# Side-chain choices in a nanobody against a HicB-like antitoxin

The target is a bacterial HicB-like antitoxin domain-containing protein, or possibly one domain of it: MAKQRKLHVLEYELAVKVNKDPSGGFVAKSLVWKDCYAQGDTIDEVTNEIASVAASLIELYKEEGLTIPLKEKKTSKAIFRIPVYTS

The binder starts as this nanobody: QLQLVETGGGLVKPGGSLRLSCVVSGFSIILYGFAWVRQAPGKELEWVSSIQGVTGSTYYEDSVKGRFTISTDNAKNTLYLQMSSLKPEDTAVYYCARAPGPRTTEGNDHWGQGTQVTVSS

The target site spans helices (Glu45, Glu49, Val53, Ser56, Leu57, Leu60, Tyr61, Glu63), strands (Val27, Lys29, Tyr37, Gln39) and loops (Lys34, Asp35, Leu66). Numbering is sequential along each chain rather than following an antibody scheme.

All structures and outcomes here are computed predictions, with nothing measured in a laboratory. Each design alters the incumbent, the best binder so far, within its binding loops, CDR1 to CDR3.

## Leu31Lys and Gly33Phe

The starting binder cannot be placed reliably on the target, so its contacts are unknown. What happens when CDR1 gains a charge and an aromatic ring?

Predicted binding is weaker. Placement stays uncertain, and neither change can be blamed alone.

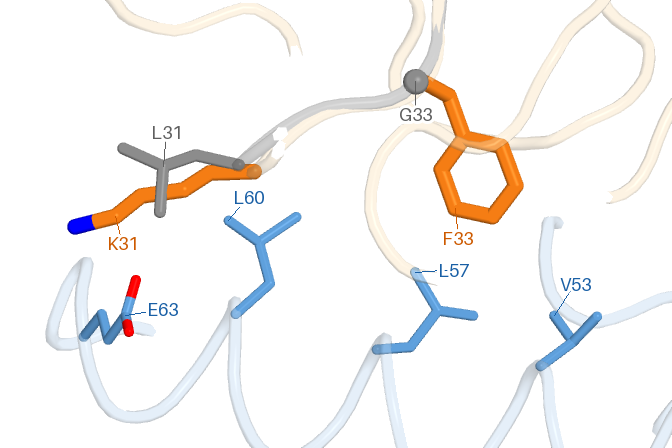
Leu31Lys and Gly33Phe near target Val53, Leu57, Leu60 and Glu63 (blue), with old side chains (gray) overlaid on the pose of the new ones (orange). Each close-up shows one of several predicted models, with close polar atoms joined by dashes; only those that persist from model to model count as bonds in the text.

## Leu31Ile and Gln52Asn

How does a subtler pair fare, moving a branch in CDR1 and shortening an amide in CDR2?

It comes out behind in the prediction, with no dependable contacts to explain why.

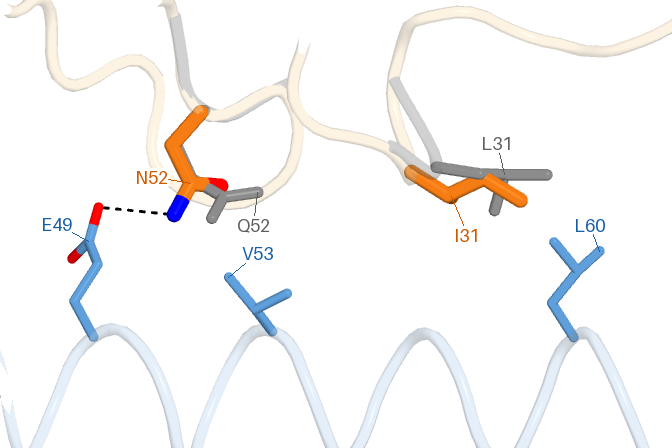
Leu31Ile and Gln52Asn near target Glu49, Val53 and Leu60, with the old binder overlaid on the new pose.

## Gly33Ile and Pro100Lys

What about adding bulk in CDR1 while a flexible, positive lysine replaces a CDR3 proline?

Predicted binding is about the same. The pose remains unresolved, and neither change is kept.

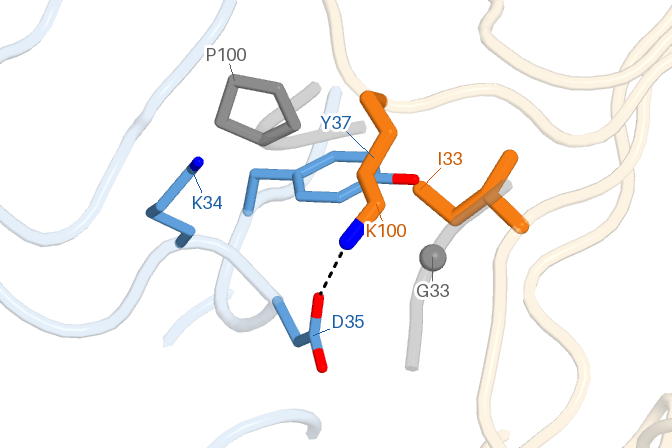
Gly33Ile and Pro100Lys near target Lys34, Asp35 and Tyr37.

## Leu31Tyr

Does it matter if the CDR1 leucine becomes a larger, aromatic tyrosine?

The change is predicted to be harmless here, but it settles no pose and is set aside.

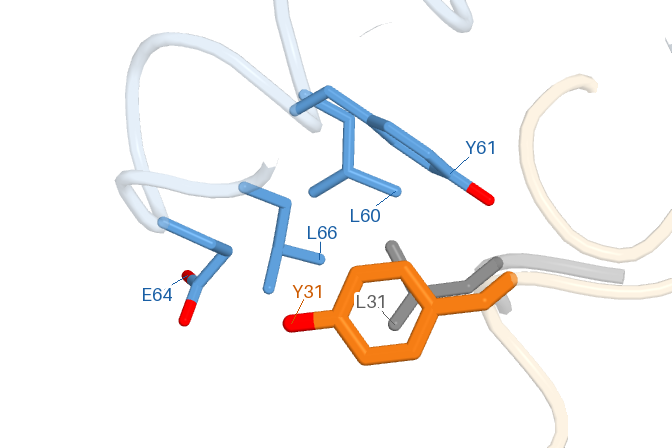
Leu31Tyr near target Leu60, Tyr61, Glu64 and Leu66.

## Pro102Gly

What follows from loosening CDR3 by trading rigid proline for glycine?

The prediction shows little difference, placement is still doubtful, and proline stays.

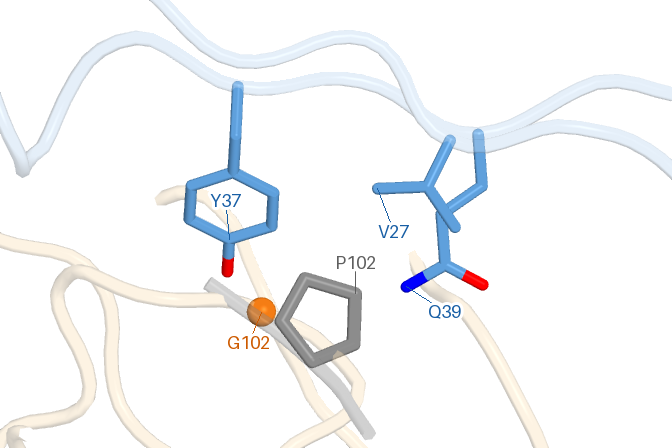
Pro102Gly near target Val27, Tyr37 and Gln39.

## Tyr59His and Gly101Ala

How do a smaller ring in CDR2 and an extra methyl group in CDR3 compare?

They come out about level in the prediction, again without a trustworthy pose. The start remains the incumbent.

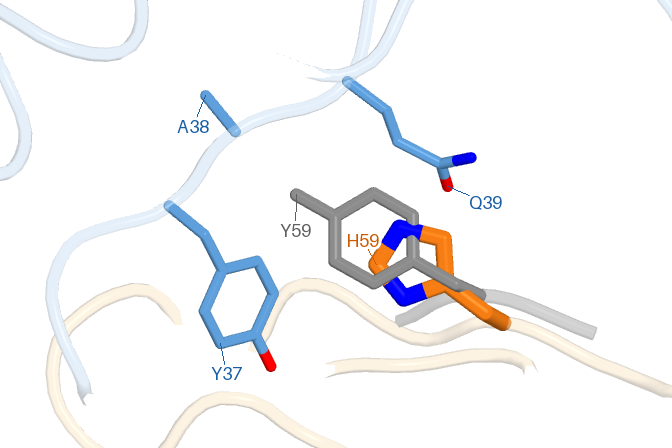
Tyr59His near target Tyr37, Ala38 and Gln39.

## Ser57Arg

What if a short CDR2 serine becomes a long, positive arginine?

Predicted binding is stronger, making this the incumbent. The binder now takes a credible pose, with its Arg57 forming a salt bridge to target Glu49. Pairing these opposite charges probably anchors the loop against the helix.

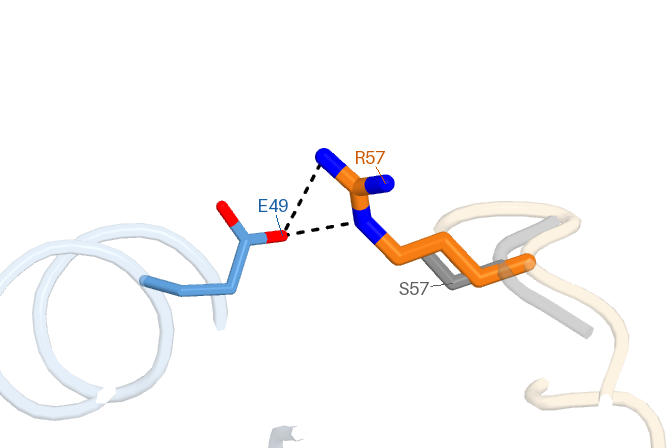
Ser57Arg with target Glu49.

## Pro100Arg and Asn108Leu

In CDR3, Pro100 rests against target Lys34, while Asn108 has no consistent target partner. What do arginine and leucine do in their places?

Together they are predicted to be helpful, and both carry forward. Arg100 lies against target Lys34 and Asp35 and forms a salt bridge with the latter. Binder Pro102 gains contact with target Val27, and a potentially repulsive approach between binder Arg98 and target Lys34 disappears. The binder also gives up Gly33's backbone hydrogen bond to target Asp35 and Tyr59's contact with target Tyr37.

The salt bridge is a plausible contributor, since Leu108 makes no lasting contact, but this design cannot separate the changes.

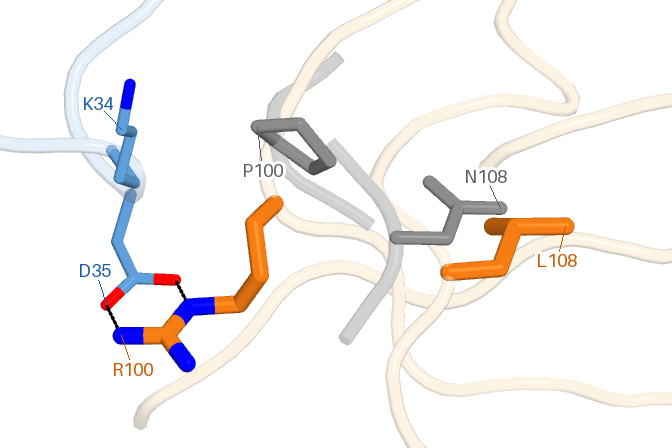
Pro100Arg and Asn108Leu with target Lys34 and Asp35.

## Gly33Leu

Binder Gly33 only grazes target Tyr37. What happens when it acquires leucine's side chain?

Predicted binding is far weaker, and the pose becomes unreliable. There may be no room for bulk here. The earlier, neutral design containing Ile33 had no settled pose to lose.

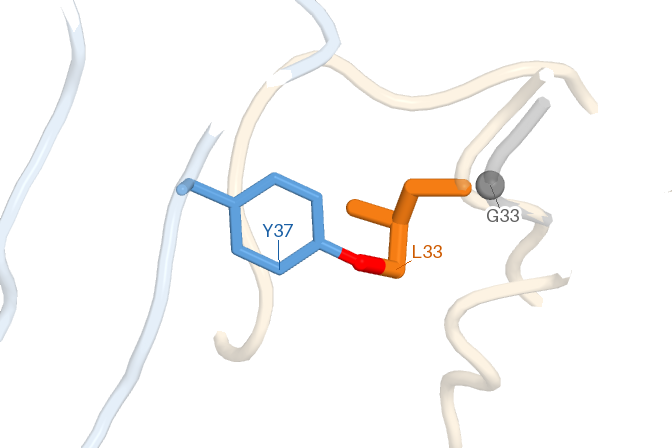
Gly33Leu with target Tyr37.

## Ile30Arg

Ile30 in CDR1 leans on target Leu60. How does a charged residue fare at this nonpolar contact?

It comes out ahead in the prediction and joins the incumbent. Arg30 still touches target Leu60 and adds a salt bridge to target Glu63. Arginine's hydrocarbon stem likely stands in for isoleucine while its tip reaches the acid.

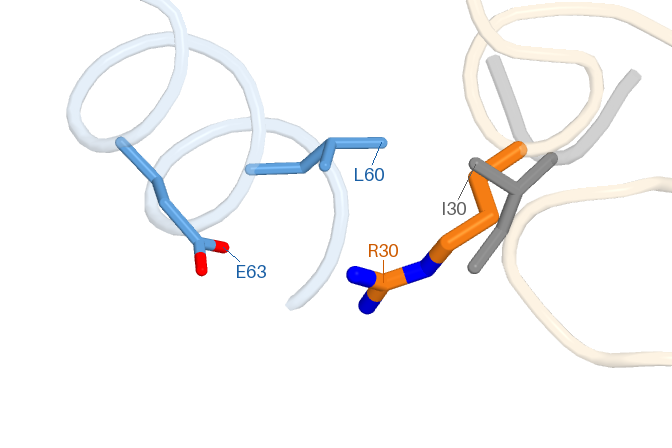
Ile30Arg with target Leu60 and Glu63.

## Gln52Val and Arg103Gln

Binder Gln52 sits against target Tyr37 and hydrogen-bonds to its backbone, while Arg103 in CDR3 has no regular partner. What comes of shrinking the first and neutralizing the second?

The pair is predicted to be helpful and is kept. Val52 merely brushes target Val53, as Gln103 does target Gln39. Elsewhere in the binder, Arg57 adds a salt bridge to target Glu45, Tyr59 hydrogen-bonds to the backbone of target Gln39, and Pro102 meets target Lys29. The benefit may therefore be indirect, through a shift in how the loops sit.

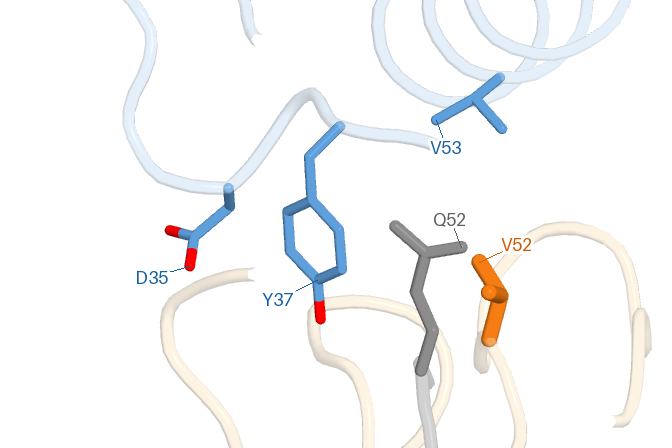
Gln52Val with target Asp35, Tyr37 and Val53.

## Arg30Tyr and Arg100Gln

Binder Arg30 and Arg100 pair with target Glu63 and Asp35, respectively. What if both become uncharged residues that can still hydrogen-bond?

This design falls far behind in the prediction and can no longer be placed with confidence. Losing both charge pairs is the likely cause, though each one's share is unknown.

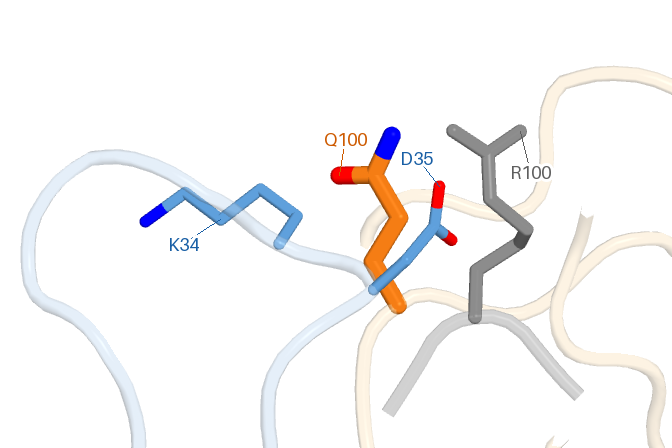
Arg100Gln with target Lys34 and Asp35.

## Val52Gln

Binder Val52 has only a glancing contact with target Val53. Does restoring glutamine make a difference?

Predicted binding is essentially unchanged, and valine stays. Gln52 regains its hydrogen bond to the target backbone and touches target Tyr37 and Val53, but the binder loses its salt bridge to target Glu45 and hydrogen bond to target Gln39. These contacts seem to offset each other, suggesting that valine alone does not explain the earlier gain.

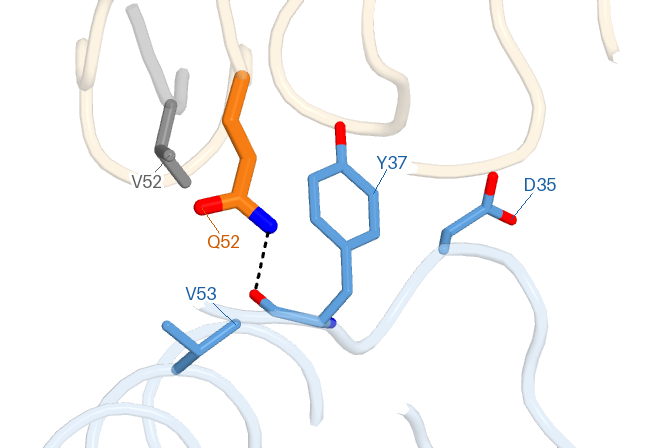
Val52Gln with target Asp35, Tyr37 and Val53.

## Leu31Tyr and Tyr59Phe

Binder Leu31 nestles among target Leu60, Tyr61 and Leu66, and binder Tyr59 hydrogen-bonds to the backbone of target Gln39. What results from enlarging the first and removing the second's hydroxyl?

The combination is predicted to be harmful. Both residues keep their neighbors, but Phe59 cannot make the hydrogen bond. That loss may be responsible, although Tyr31 is not cleared, because its neutral result alone comes from a binder with an uncertain pose.

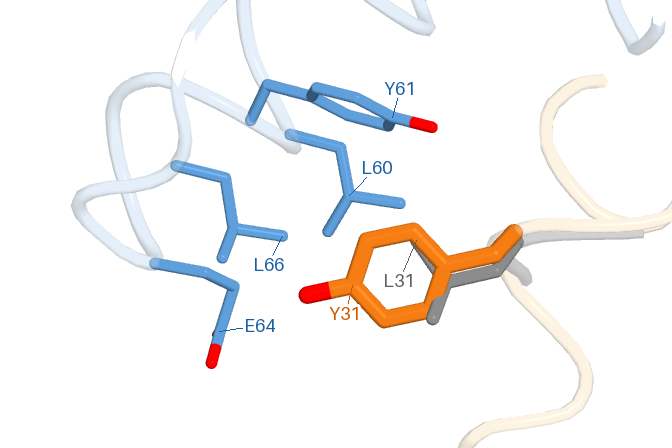
Leu31Tyr with target Leu60, Tyr61, Glu64 and Leu66.

## Arg100Pro

Binder Arg100 contacts target Lys34 and pairs with target Asp35. What happens if it alone returns to proline?

Predicted binding is much weaker, and no reliable pose remains. An earlier incumbent holds a pose with Pro100, so the present arrangement appears to depend more on arginine.

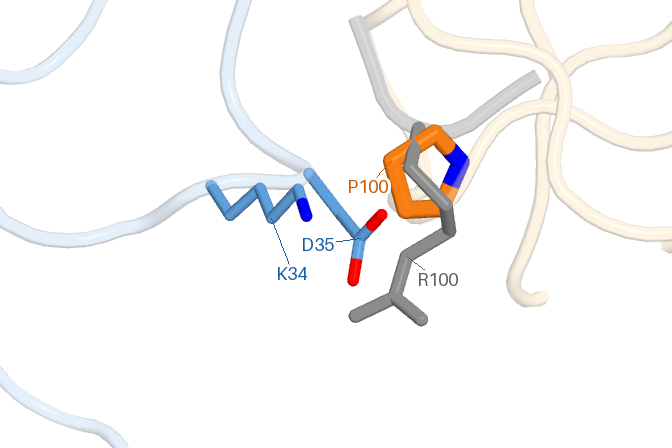
Arg100Pro overlaid on the earlier design's pose, with target Lys34 and Asp35.

## Arg100Asn

How does a short, polar asparagine do in the same spot beside target Lys34 and Asp35?

It comes out far behind in the prediction. Asn100 keeps only the Lys34 contact. Binder Gly33 regains its hydrogen bond to target Asp35, and binder Val52 settles against target Tyr37 and Val53, but the salt bridges to target Glu45 and Glu63 and the contact with target Lys29 vanish. Arginine's reach and charge probably help position the whole interface.

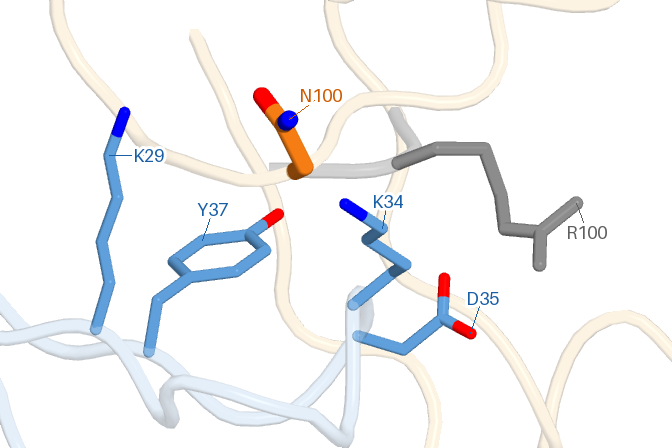
Arg100Asn with target Lys29, Lys34, Asp35 and Tyr37.

## Arg57His

Binder Arg57 bridges to target Glu45 and Glu49. What does histidine make of this position?

The change is predicted to be harmful. His57 touches target Glu49 but forms neither salt bridge, presumably because it is shorter and mostly uncharged.

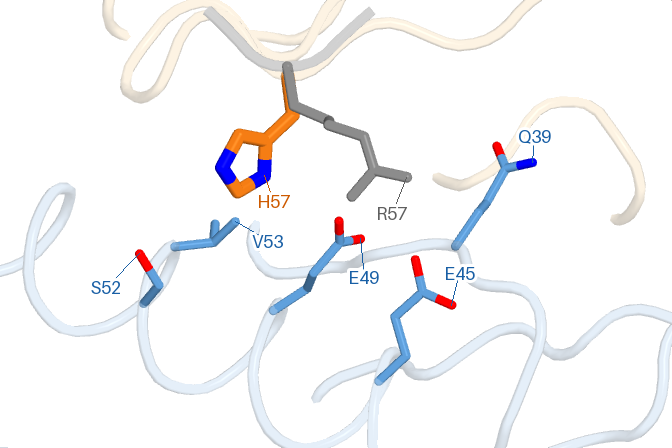
Arg57His with target Gln39, Glu45, Glu49, Ser52 and Val53.

## Pro102Leu

Binder Pro102 lies against target Val27, Lys29 and Tyr37. How does the larger, more flexible leucine compare?

Predicted binding is weaker. Leu102 holds no consistent contact, and the salt bridges to target Glu45 and Glu63 are lost. Proline may shape CDR3 to fit the strands, a role that the glycine design could have missed for lack of a settled pose.

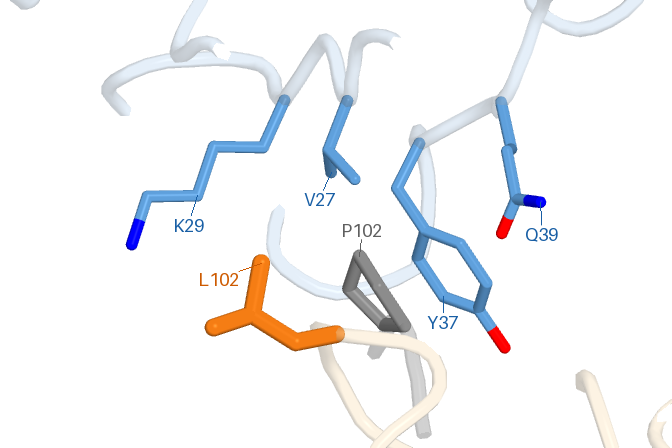
Pro102Leu with target Val27, Lys29, Tyr37 and Gln39.

## What this target wants

The best design overall carries Ile30Arg, Gln52Val, Ser57Arg, Pro100Arg, Arg103Gln and Asn108Leu: QLQLVETGGGLVKPGGSLRLSCVVSGFSIRLYGFAWVRQAPGKELEWVSSIVGVTGRTYYEDSVKGRFTISTDNAKNTLYLQMSSLKPEDTAVYYCARARGPQTTEGLDHWGQGTQVTVSS

Its predicted binding is far stronger than the start's, with moderate confidence in the modelled interface.

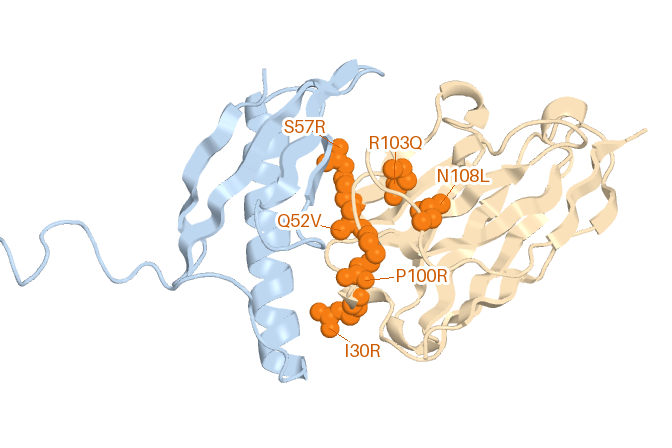
The final complex, with the target pale blue, the binder pale orange and side chains that differ from the start as orange spheres.

The predictions favor long, positive side chains facing the target's acids: binder Arg30 at Glu63, Arg57 at Glu45 and Glu49, and especially Arg100 at Asp35. They also favor a compact proline at 102 against the strands and, less certainly, leucine at 31 on the hydrophobic patch with a hydrogen-bonding tyrosine at 59. Position 52 accepts valine or glutamine. Binder Tyr32 contacts target Asp35, and binder Val54 and Thr55 line the helical surface, but alternatives there are untested.

In the modelled interface, the changes to avoid are adding bulk at Gly33, putting leucine at 102, combining Tyr31 with Phe59, and replacing the salt-bridging arginines with neutral residues.